Redesigning a nanobody against a DUF600 family protein

The target was a DUF600 family protein from Pseudomonadota, or possibly one domain of it. Its binding site consisted of a strand, the helical surface beside it and some surrounding loops.

Target sequence: MQFDNVEGAYNALAKYVLAFIGKRAWDSAGCNISMLAKMARGSQWLFFKGDIDEHGGFEEDQAALWEGLDAALFLRDTLLKTTGHRIWGLTFTLYPSGKFNIEYDYDKPEGYEETDELISGEEINRSLGQLGTSEEE

Starting nanobody (VHH) sequence: QLQLVESGGGLVQAGGSMRLSCAASGTFDVDIMGWHRQAPGKQRELVAKIRDDRTSYDDSVKGRFTISRDNTKNTVYLQMNSLKVEDTAVYYCAAMIFDPWFTFYWGQGTQVTVSS

Co-folded model of the target and the binder:
Amino acid sequence: MQFDNVEGAYNALAKYVLAFIGKRAWDSAGCNISMLAKMARGSQWLFFKGDIDEHGGFEEDQAALWEGLDAALFLRDTLLKTTGHRIWGLTFTLYPSGKFNIEYDYDKPEGYEETDELISGEEINRSLGQLGTSEEE
Amino acid sequence: QLQLVESGGGLVQAGGSMRLSCAASGTFDVDIMGWHRQAPGKQRELVAKIRDDRTSYDDSVKGRFTISRDNTKNTVYLQMNSLKVEDTAVYYCAAMIFDPWFTFYWGQGTQVTVSS
């Protein structure tokens, strides 16, 4: 899915949450997406009548799962370009009215080091160079 | 700490073929492996994924691309046939591990450039 703006990314996150909810009843629902250099992790929940449910989801729409993760990466890239600040995660909360809230996590996880733990070296850097992304240091 | 290493990218003429490879290092059991791509000026999009014996493709590549895996190694392949200029993109290997939550990993990417 191609995002033209942040509103498209918000819509994809809403669809992600709705795909998690499926046919269940809910008062509010959300997701947290954590993003590292080479990893992203999503966790989801719905809230109904005082009870939280973190089980299941995406049985009918696994495309929404992948697109929601891609939307989070788009927001990270967009925020870095426009504000100069990297996010390490976000929390997106959706209500049945269609209202939503989004909170960004600007705190690098404790103990995380951006060592290139890949099989990294000259070949990985050469691959990136072939992408046409010759960033000055 | 799953590491993914892509290989096989490069320059190819339209109508041609190319095969991408991705090795997952470590001893992790990976539930789903797949390929994303990011074209110039566009966002990342899922191209193909494989879980056990089930495959899934984006409509734009169905019939032209084939994802496969080596059951004895954590290696996934993307065979790309009948390449078009619009297939030009950075191709990222991706892996998903199911836990109480979904954990998604991706590699550094490999450039595929299709010239007319």

All structures and effects on binding described here were computed, and none was measured. Residues are numbered sequentially along each chain, with no antibody numbering scheme.

In the starting model, the binder's CDR3 ran alongside the target strand, with binder F102, F104 and the framework residue W106 forming backbone hydrogen bonds to target G42, A40 and K38, respectively. On the neighbouring helix, target W66 was surrounded by binder side chains, including I32, K49, A94, M96 and F104. Each mutant was made from the current lead and compared with it, beginning with this design.

The first mutant, I32→Y + Y105→N, had weaker predicted binding than the start. In CDR1, I32 had rested against target W66, while Y105 in CDR3 had covered target M39. The mutant could not be placed reliably, so its contacts were unknown. Crowding near the tryptophan and loss of nonpolar cover for the methionine were both plausible causes.

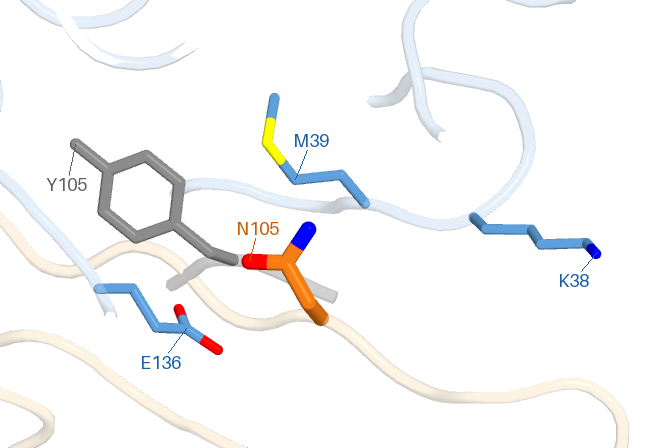
Binder Y105→N near target K38, M39 and E136, with the old side chain in gray, the new one in orange and target residues in blue. In every panel, a dashed line is a polar contact in that particular model; the text goes by what most predictions agree on, which may be fewer bonds.

With R51→K + F104→L, computed binding went up sharply, and this mutant became the current lead. R51 in CDR2 had made no consistent contact, whereas the lysine formed a hydrogen bond to target Q62. L104 kept the backbone bond to target A40 and the contacts with W66 and L69, but now touched D70 and no longer leaned against A40. The binder also shifted, bringing its F98 against target Q62 and moving the hydrogen bond of its Q43 from target F3 to D4. A smaller hydrophobic residue may have fitted better between strand and helix, although the two replacements could not be credited separately.

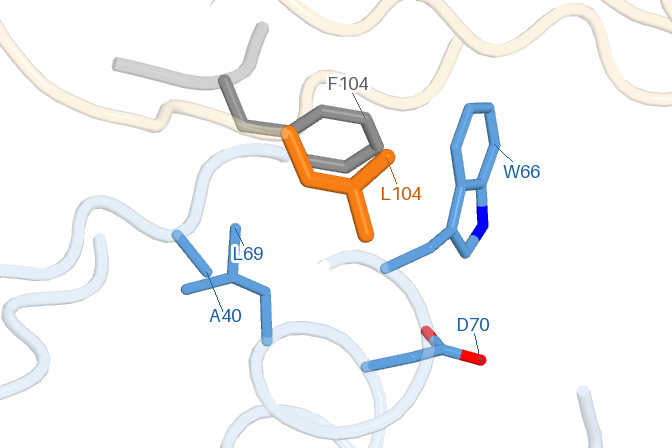
Binder F104→L among target A40, W66, L69 and D70.

F98→Q made the modelled interaction much weaker. This CDR3 phenylalanine had lain across target Q62 and L65 on the helix, and glutamine found no lasting partner there. The binder moved, and its W106 lost a hydrogen bond to target D70. A flexible, polar amide was probably a poor substitute for a broad ring over the target's leucine.

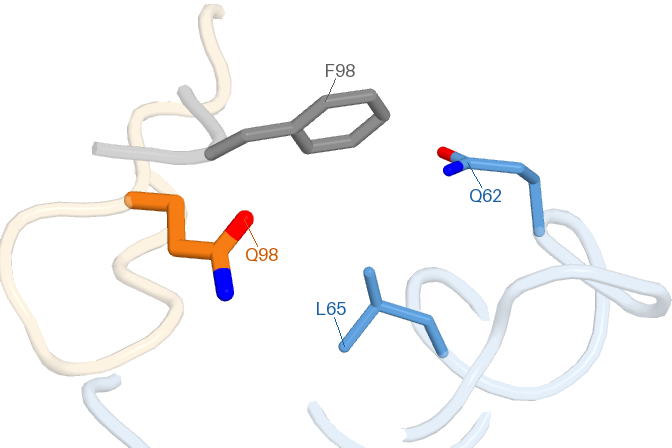
Binder F98→Q beside target Q62 and L65.

The T103→G mutant was predicted to bind far worse. From the middle of the paired CDR3 segment, T103 had touched target M39 and R41 and formed a hydrogen bond to the arginine. No dependable complex emerged with glycine. Having no side chain, glycine offers little surface and frees the backbone, which may have unsettled the strand pairing.

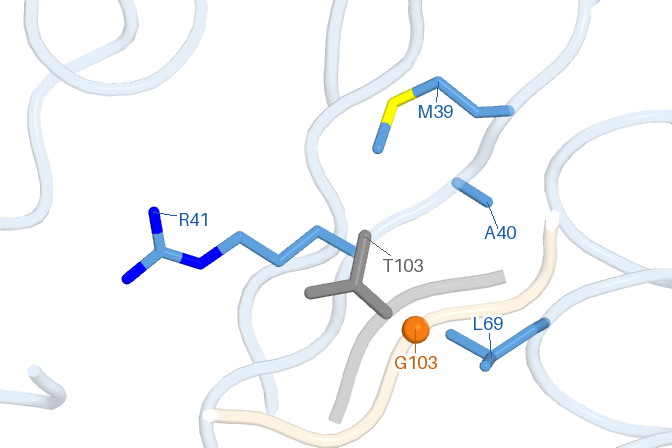
Binder T103→G with target M39, A40, R41 and L69.

M96→L strengthened the modelled interaction and was carried forward in the current lead. The CDR3 methionine had contacted target W66 and L69. After a shift of the binder, leucine sat against L65 and W66. Both side chains are hydrophobic, so the gain probably came from shape, with the branched, less flexible leucine suiting this face of the helix.

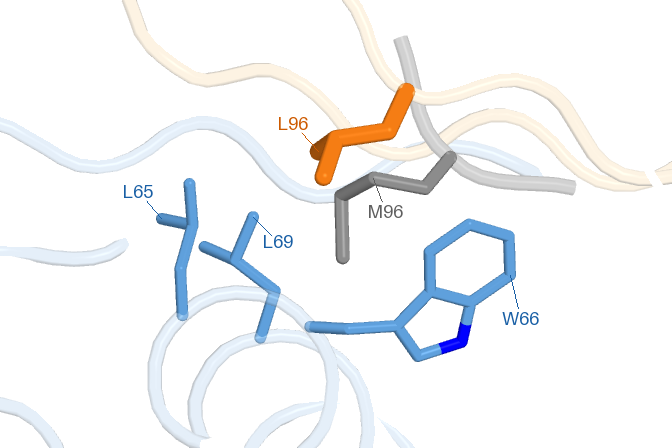
Binder M96→L next to target L65, W66 and L69.

Computed binding went down steeply with T103→F. The threonine had fitted against target M39 and R41, and the mutant gave no trustworthy arrangement to compare with it. A phenyl ring may simply have been too bulky beside the strand. Taken with the glycine result, this suggested that the position needed a side chain, but a small one.

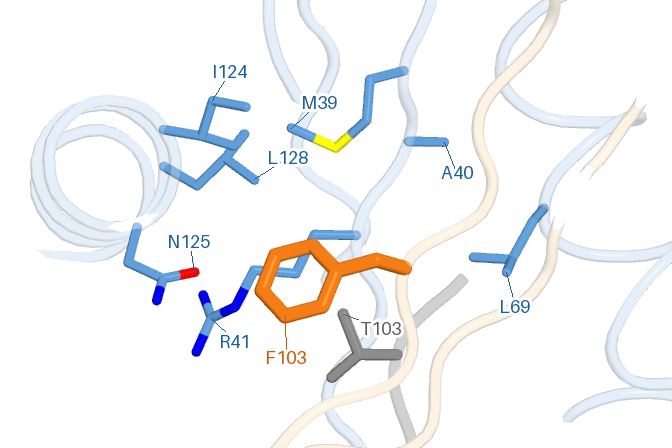
Binder T103→F with target M39, A40, R41, L69, I124, N125 and L128.

The I32→Y + F98→L mutant was expected to be a much weaker binder. Y32 kept the isoleucine's contact with target W66 and added a hydrogen bond to Q62, but L98 only grazed target Q62 and L65, which the phenylalanine had covered. The binder shifted, losing the bonds from its Q43 to target D4 and from its W106 to target D70. Either replacement could have been responsible, and the new hydrogen bond evidently did not offset the losses.

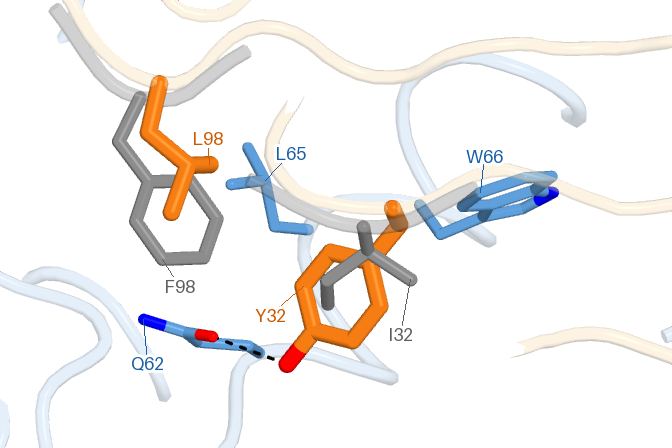
Binder I32→Y + F98→L around target Q62, L65 and W66.

W101→T left predicted binding essentially unchanged, and the current lead kept its tryptophan. That CDR3 side chain had leaned on target R41. Threonine preserved the contact and added a hydrogen bond to the same residue. The large ring therefore seemed dispensable, while the polar alternative brought no net benefit.

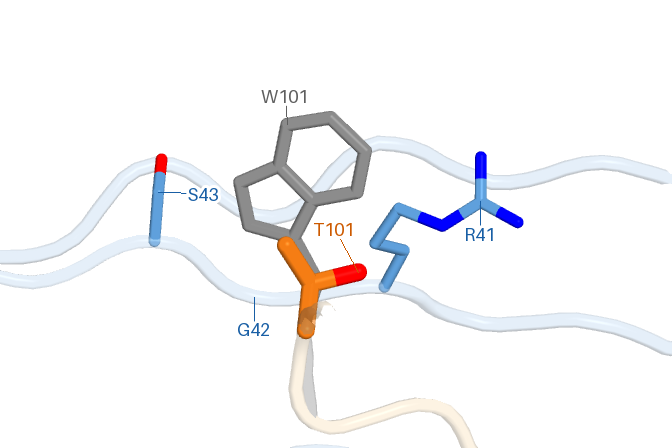
Binder W101→T beside target R41, G42 and S43.

Predicted binding was far weaker for L96→Y + L104→W. Both leucines had faced the target helix, L96 at L65 and W66, and L104 at W66, L69 and D70. The mutant's position on the target was uncertain. Two large aromatics probably overfilled this space, though either might have been enough.

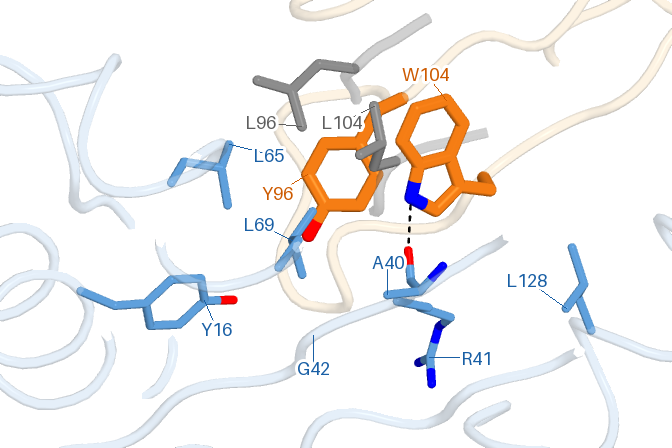
Binder L96→Y + L104→W with target Y16, A40, R41, G42, L65, L69 and L128.

K51→Q + A94→I sent computed binding down by a large margin. K51 had touched target Q62, whereas glutamine held no regular contact. At the base of CDR3, I94 still met target W66 as alanine had, but the binder was displaced. Its W106 gained contacts with target M39, A40 and L73, while its F98 left the helix and its Q43 lost the bond to target D4. Extra bulk against the target tryptophan may have levered the binder aside, although losing the lysine could also have mattered.

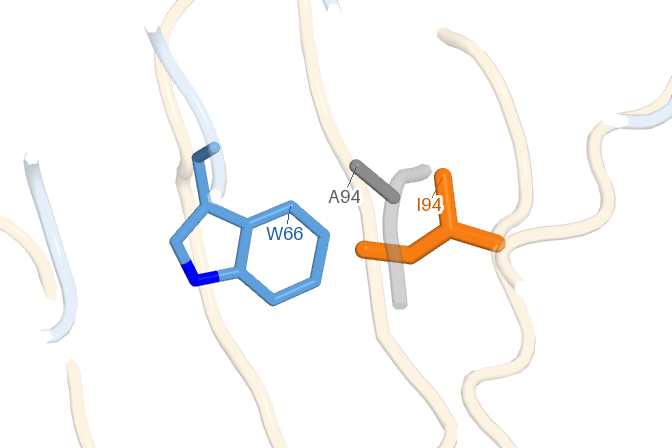
Binder A94→I next to target W66.

For F102→S + L104→I, the modelled interaction became much weaker. F102 had combined its backbone bond to target G42 with hydrophobic contacts to F58 and L65, and L104 had bridged target A40 and the helix. The new contacts could not be established with confidence. Serine would remove most of the nonpolar surface and isoleucine would move a branch next to the backbone, so either could have disturbed the fit.

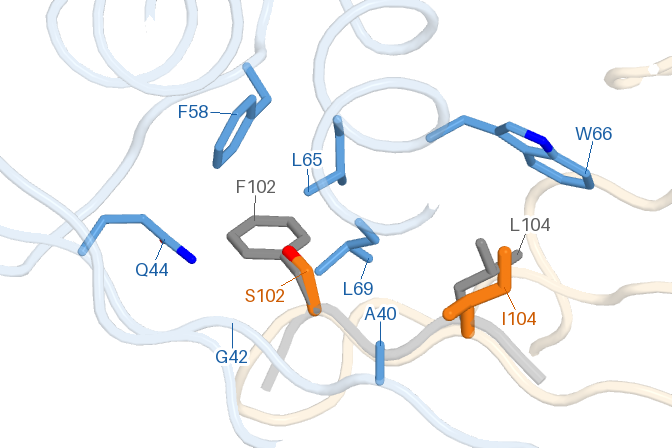
Binder F102→S + L104→I with target A40, G42, Q44, F58, L65, W66 and L69.

With F102→L alone, the nanobody was predicted to bind much worse. No reliable binding arrangement remained once the ring against target F58 and L65 was gone. Since leucine is also nonpolar, hydrophobicity alone appeared insufficient, and the flat aromatic shape may have mattered.

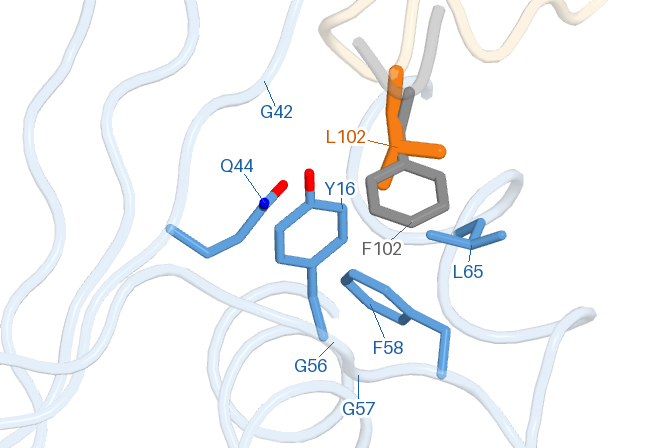
Binder F102→L among target Y16, G42, Q44, G56, G57, F58 and L65.

F102→D greatly weakened predicted binding. Aspartate kept the backbone bond to target G42 and the contact with L65, and it formed a hydrogen bond to Q44. However, the contact with target F58 disappeared, and the shifted binder lost the bond between its W106 and target D70. Placing a charge on this largely nonpolar patch probably cost more than the new bond returned.

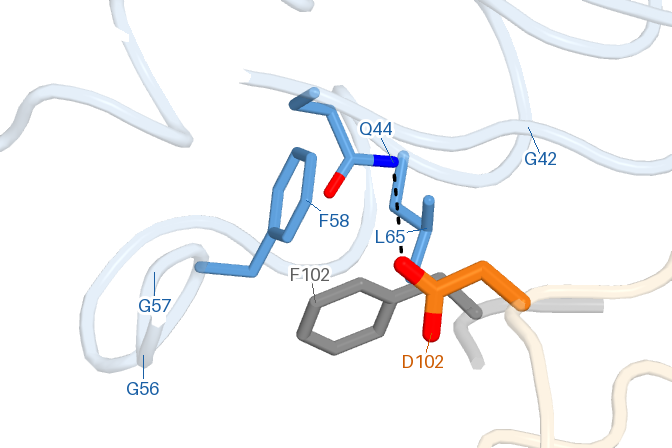
Binder F102→D near target G42, Q44, G56, G57, F58 and L65.

The W101→A + T103→A mutant was expected to be a stronger binder and became the current lead. Both alanines still touched target R41, although position 103 gave up its hydrogen bond to that residue and its contact with target M39. The binder resettled, and its framework Q108 gained a hydrogen bond to the backbone of target L118. Small side chains may have eased the fit along the strand. Neither replacement was tested alone, but the threonine hydroxyl was not required in this combination.

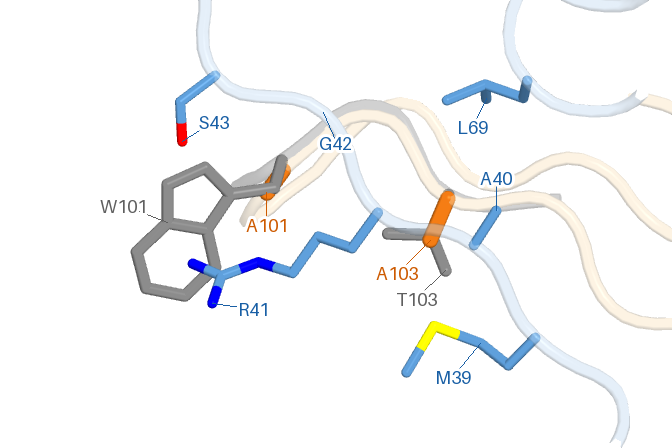
Binder W101→A + T103→A with target M39, A40, R41, G42, S43 and L69.

Computed binding fell a long way with A94→V + L104→W. A94 and L104 had both bordered target W66, with the leucine also reaching L69 and D70. The mutant had no well-defined placement. Both replacements added volume, so crowding was a reasonable inference, in line with the earlier mutants that enlarged either position.

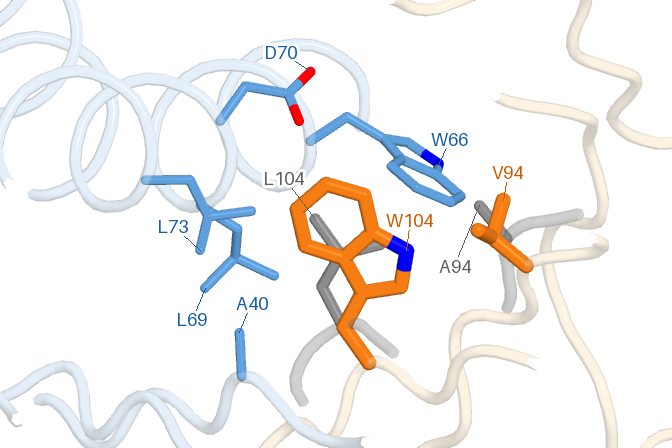
Binder A94→V + L104→W around target A40, W66, L69, D70 and L73.

K49→V + A101→Y gave a much weaker modelled interaction. K49 in CDR2 had lain against target W66, and the shorter valine made no persistent contact. Y101 touched target R41 as alanine had, while binder Q108 lost its bond to target L118. Because position 101 had already accommodated tryptophan, losing the lysine's long aliphatic chain was a plausible cause, but this pair could not establish it.

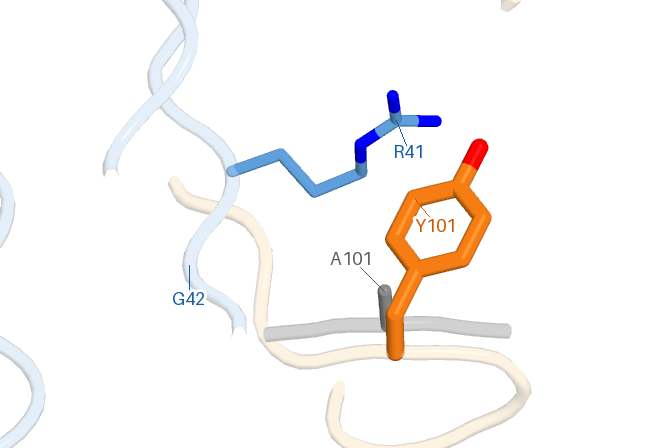
Binder A101→Y beside target R41 and G42.

The F102→P mutant was predicted to bind worse. Proline retained a backbone bond to target G42 and the contact with L65, but touched Q44 in place of F58. The binder shifted, and its Q108 lost the bond to target L118. The missing aromatic contact again offered a likely reason. The contacts did not explain why the setback was milder than with leucine or aspartate, which had been tried on an earlier lead.

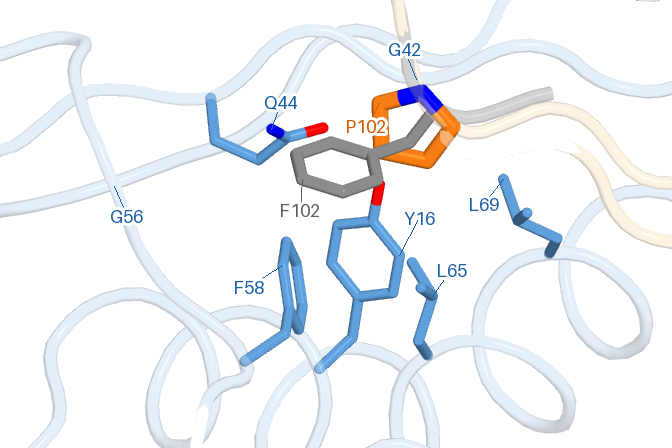
Binder F102→P among target Y16, G42, Q44, G56, F58, L65 and L69.

The best design overall carried R51→K + M96→L + W101→A + T103→A + F104→L. Its predicted binding was far stronger than that of the start, and its interface was modelled with confidence.

Final sequence: QLQLVESGGGLVQAGGSMRLSCAASGTFDVDIMGWHRQAPGKQRELVAKIKDDRTSYDDSVKGRFTISRDNTKNTVYLQMNSLKVEDTAVYYCAALIFDPAFALYWGQGTQVTVSS

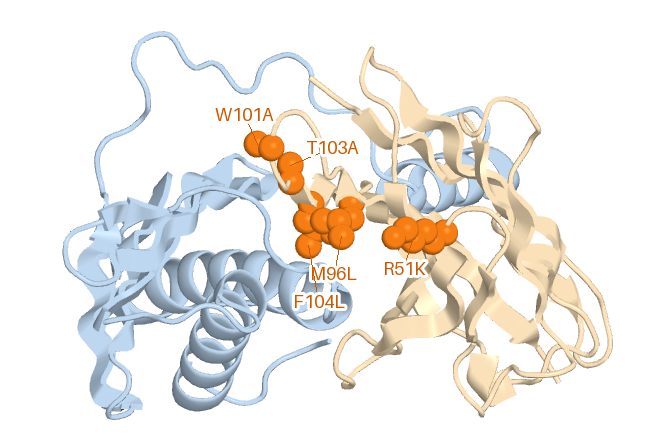
The whole final complex, with the target in pale blue, the binder in pale orange and the side chains that differ from the start as orange spheres.

The predictions favored a binder that paired its backbone with the target strand while covering the adjacent helix with well-fitted hydrophobic side chains. Binder F102, L104 and W106 supplied the pairing to target G42, A40 and K38. Around target W66, the preferred set was binder I32, the long chain of K49, a small A94 and leucines at 96 and 104. Phenylalanine was favored at binder position 98, over target Q62 and L65, and at 102, against target F58 and L65. Alanines suited binder positions 101 and 103 opposite target R41. Hydrogen bonds from binder Q43, K51, W106 and Q108 to target D4, Q62, D70 and L118, respectively, supported this core.

The clearest things to avoid, judged by single replacements, were removing the ring at binder position 98 or 102 and putting glycine or a bulky ring at 103. Paired replacements argued less directly against enlarging binder positions 32, 94, 96 or 104, shortening K49, or giving up K51 or Y105. Across these predictions, an added hydrogen bond did not rescue a mutant that had lost hydrophobic contact.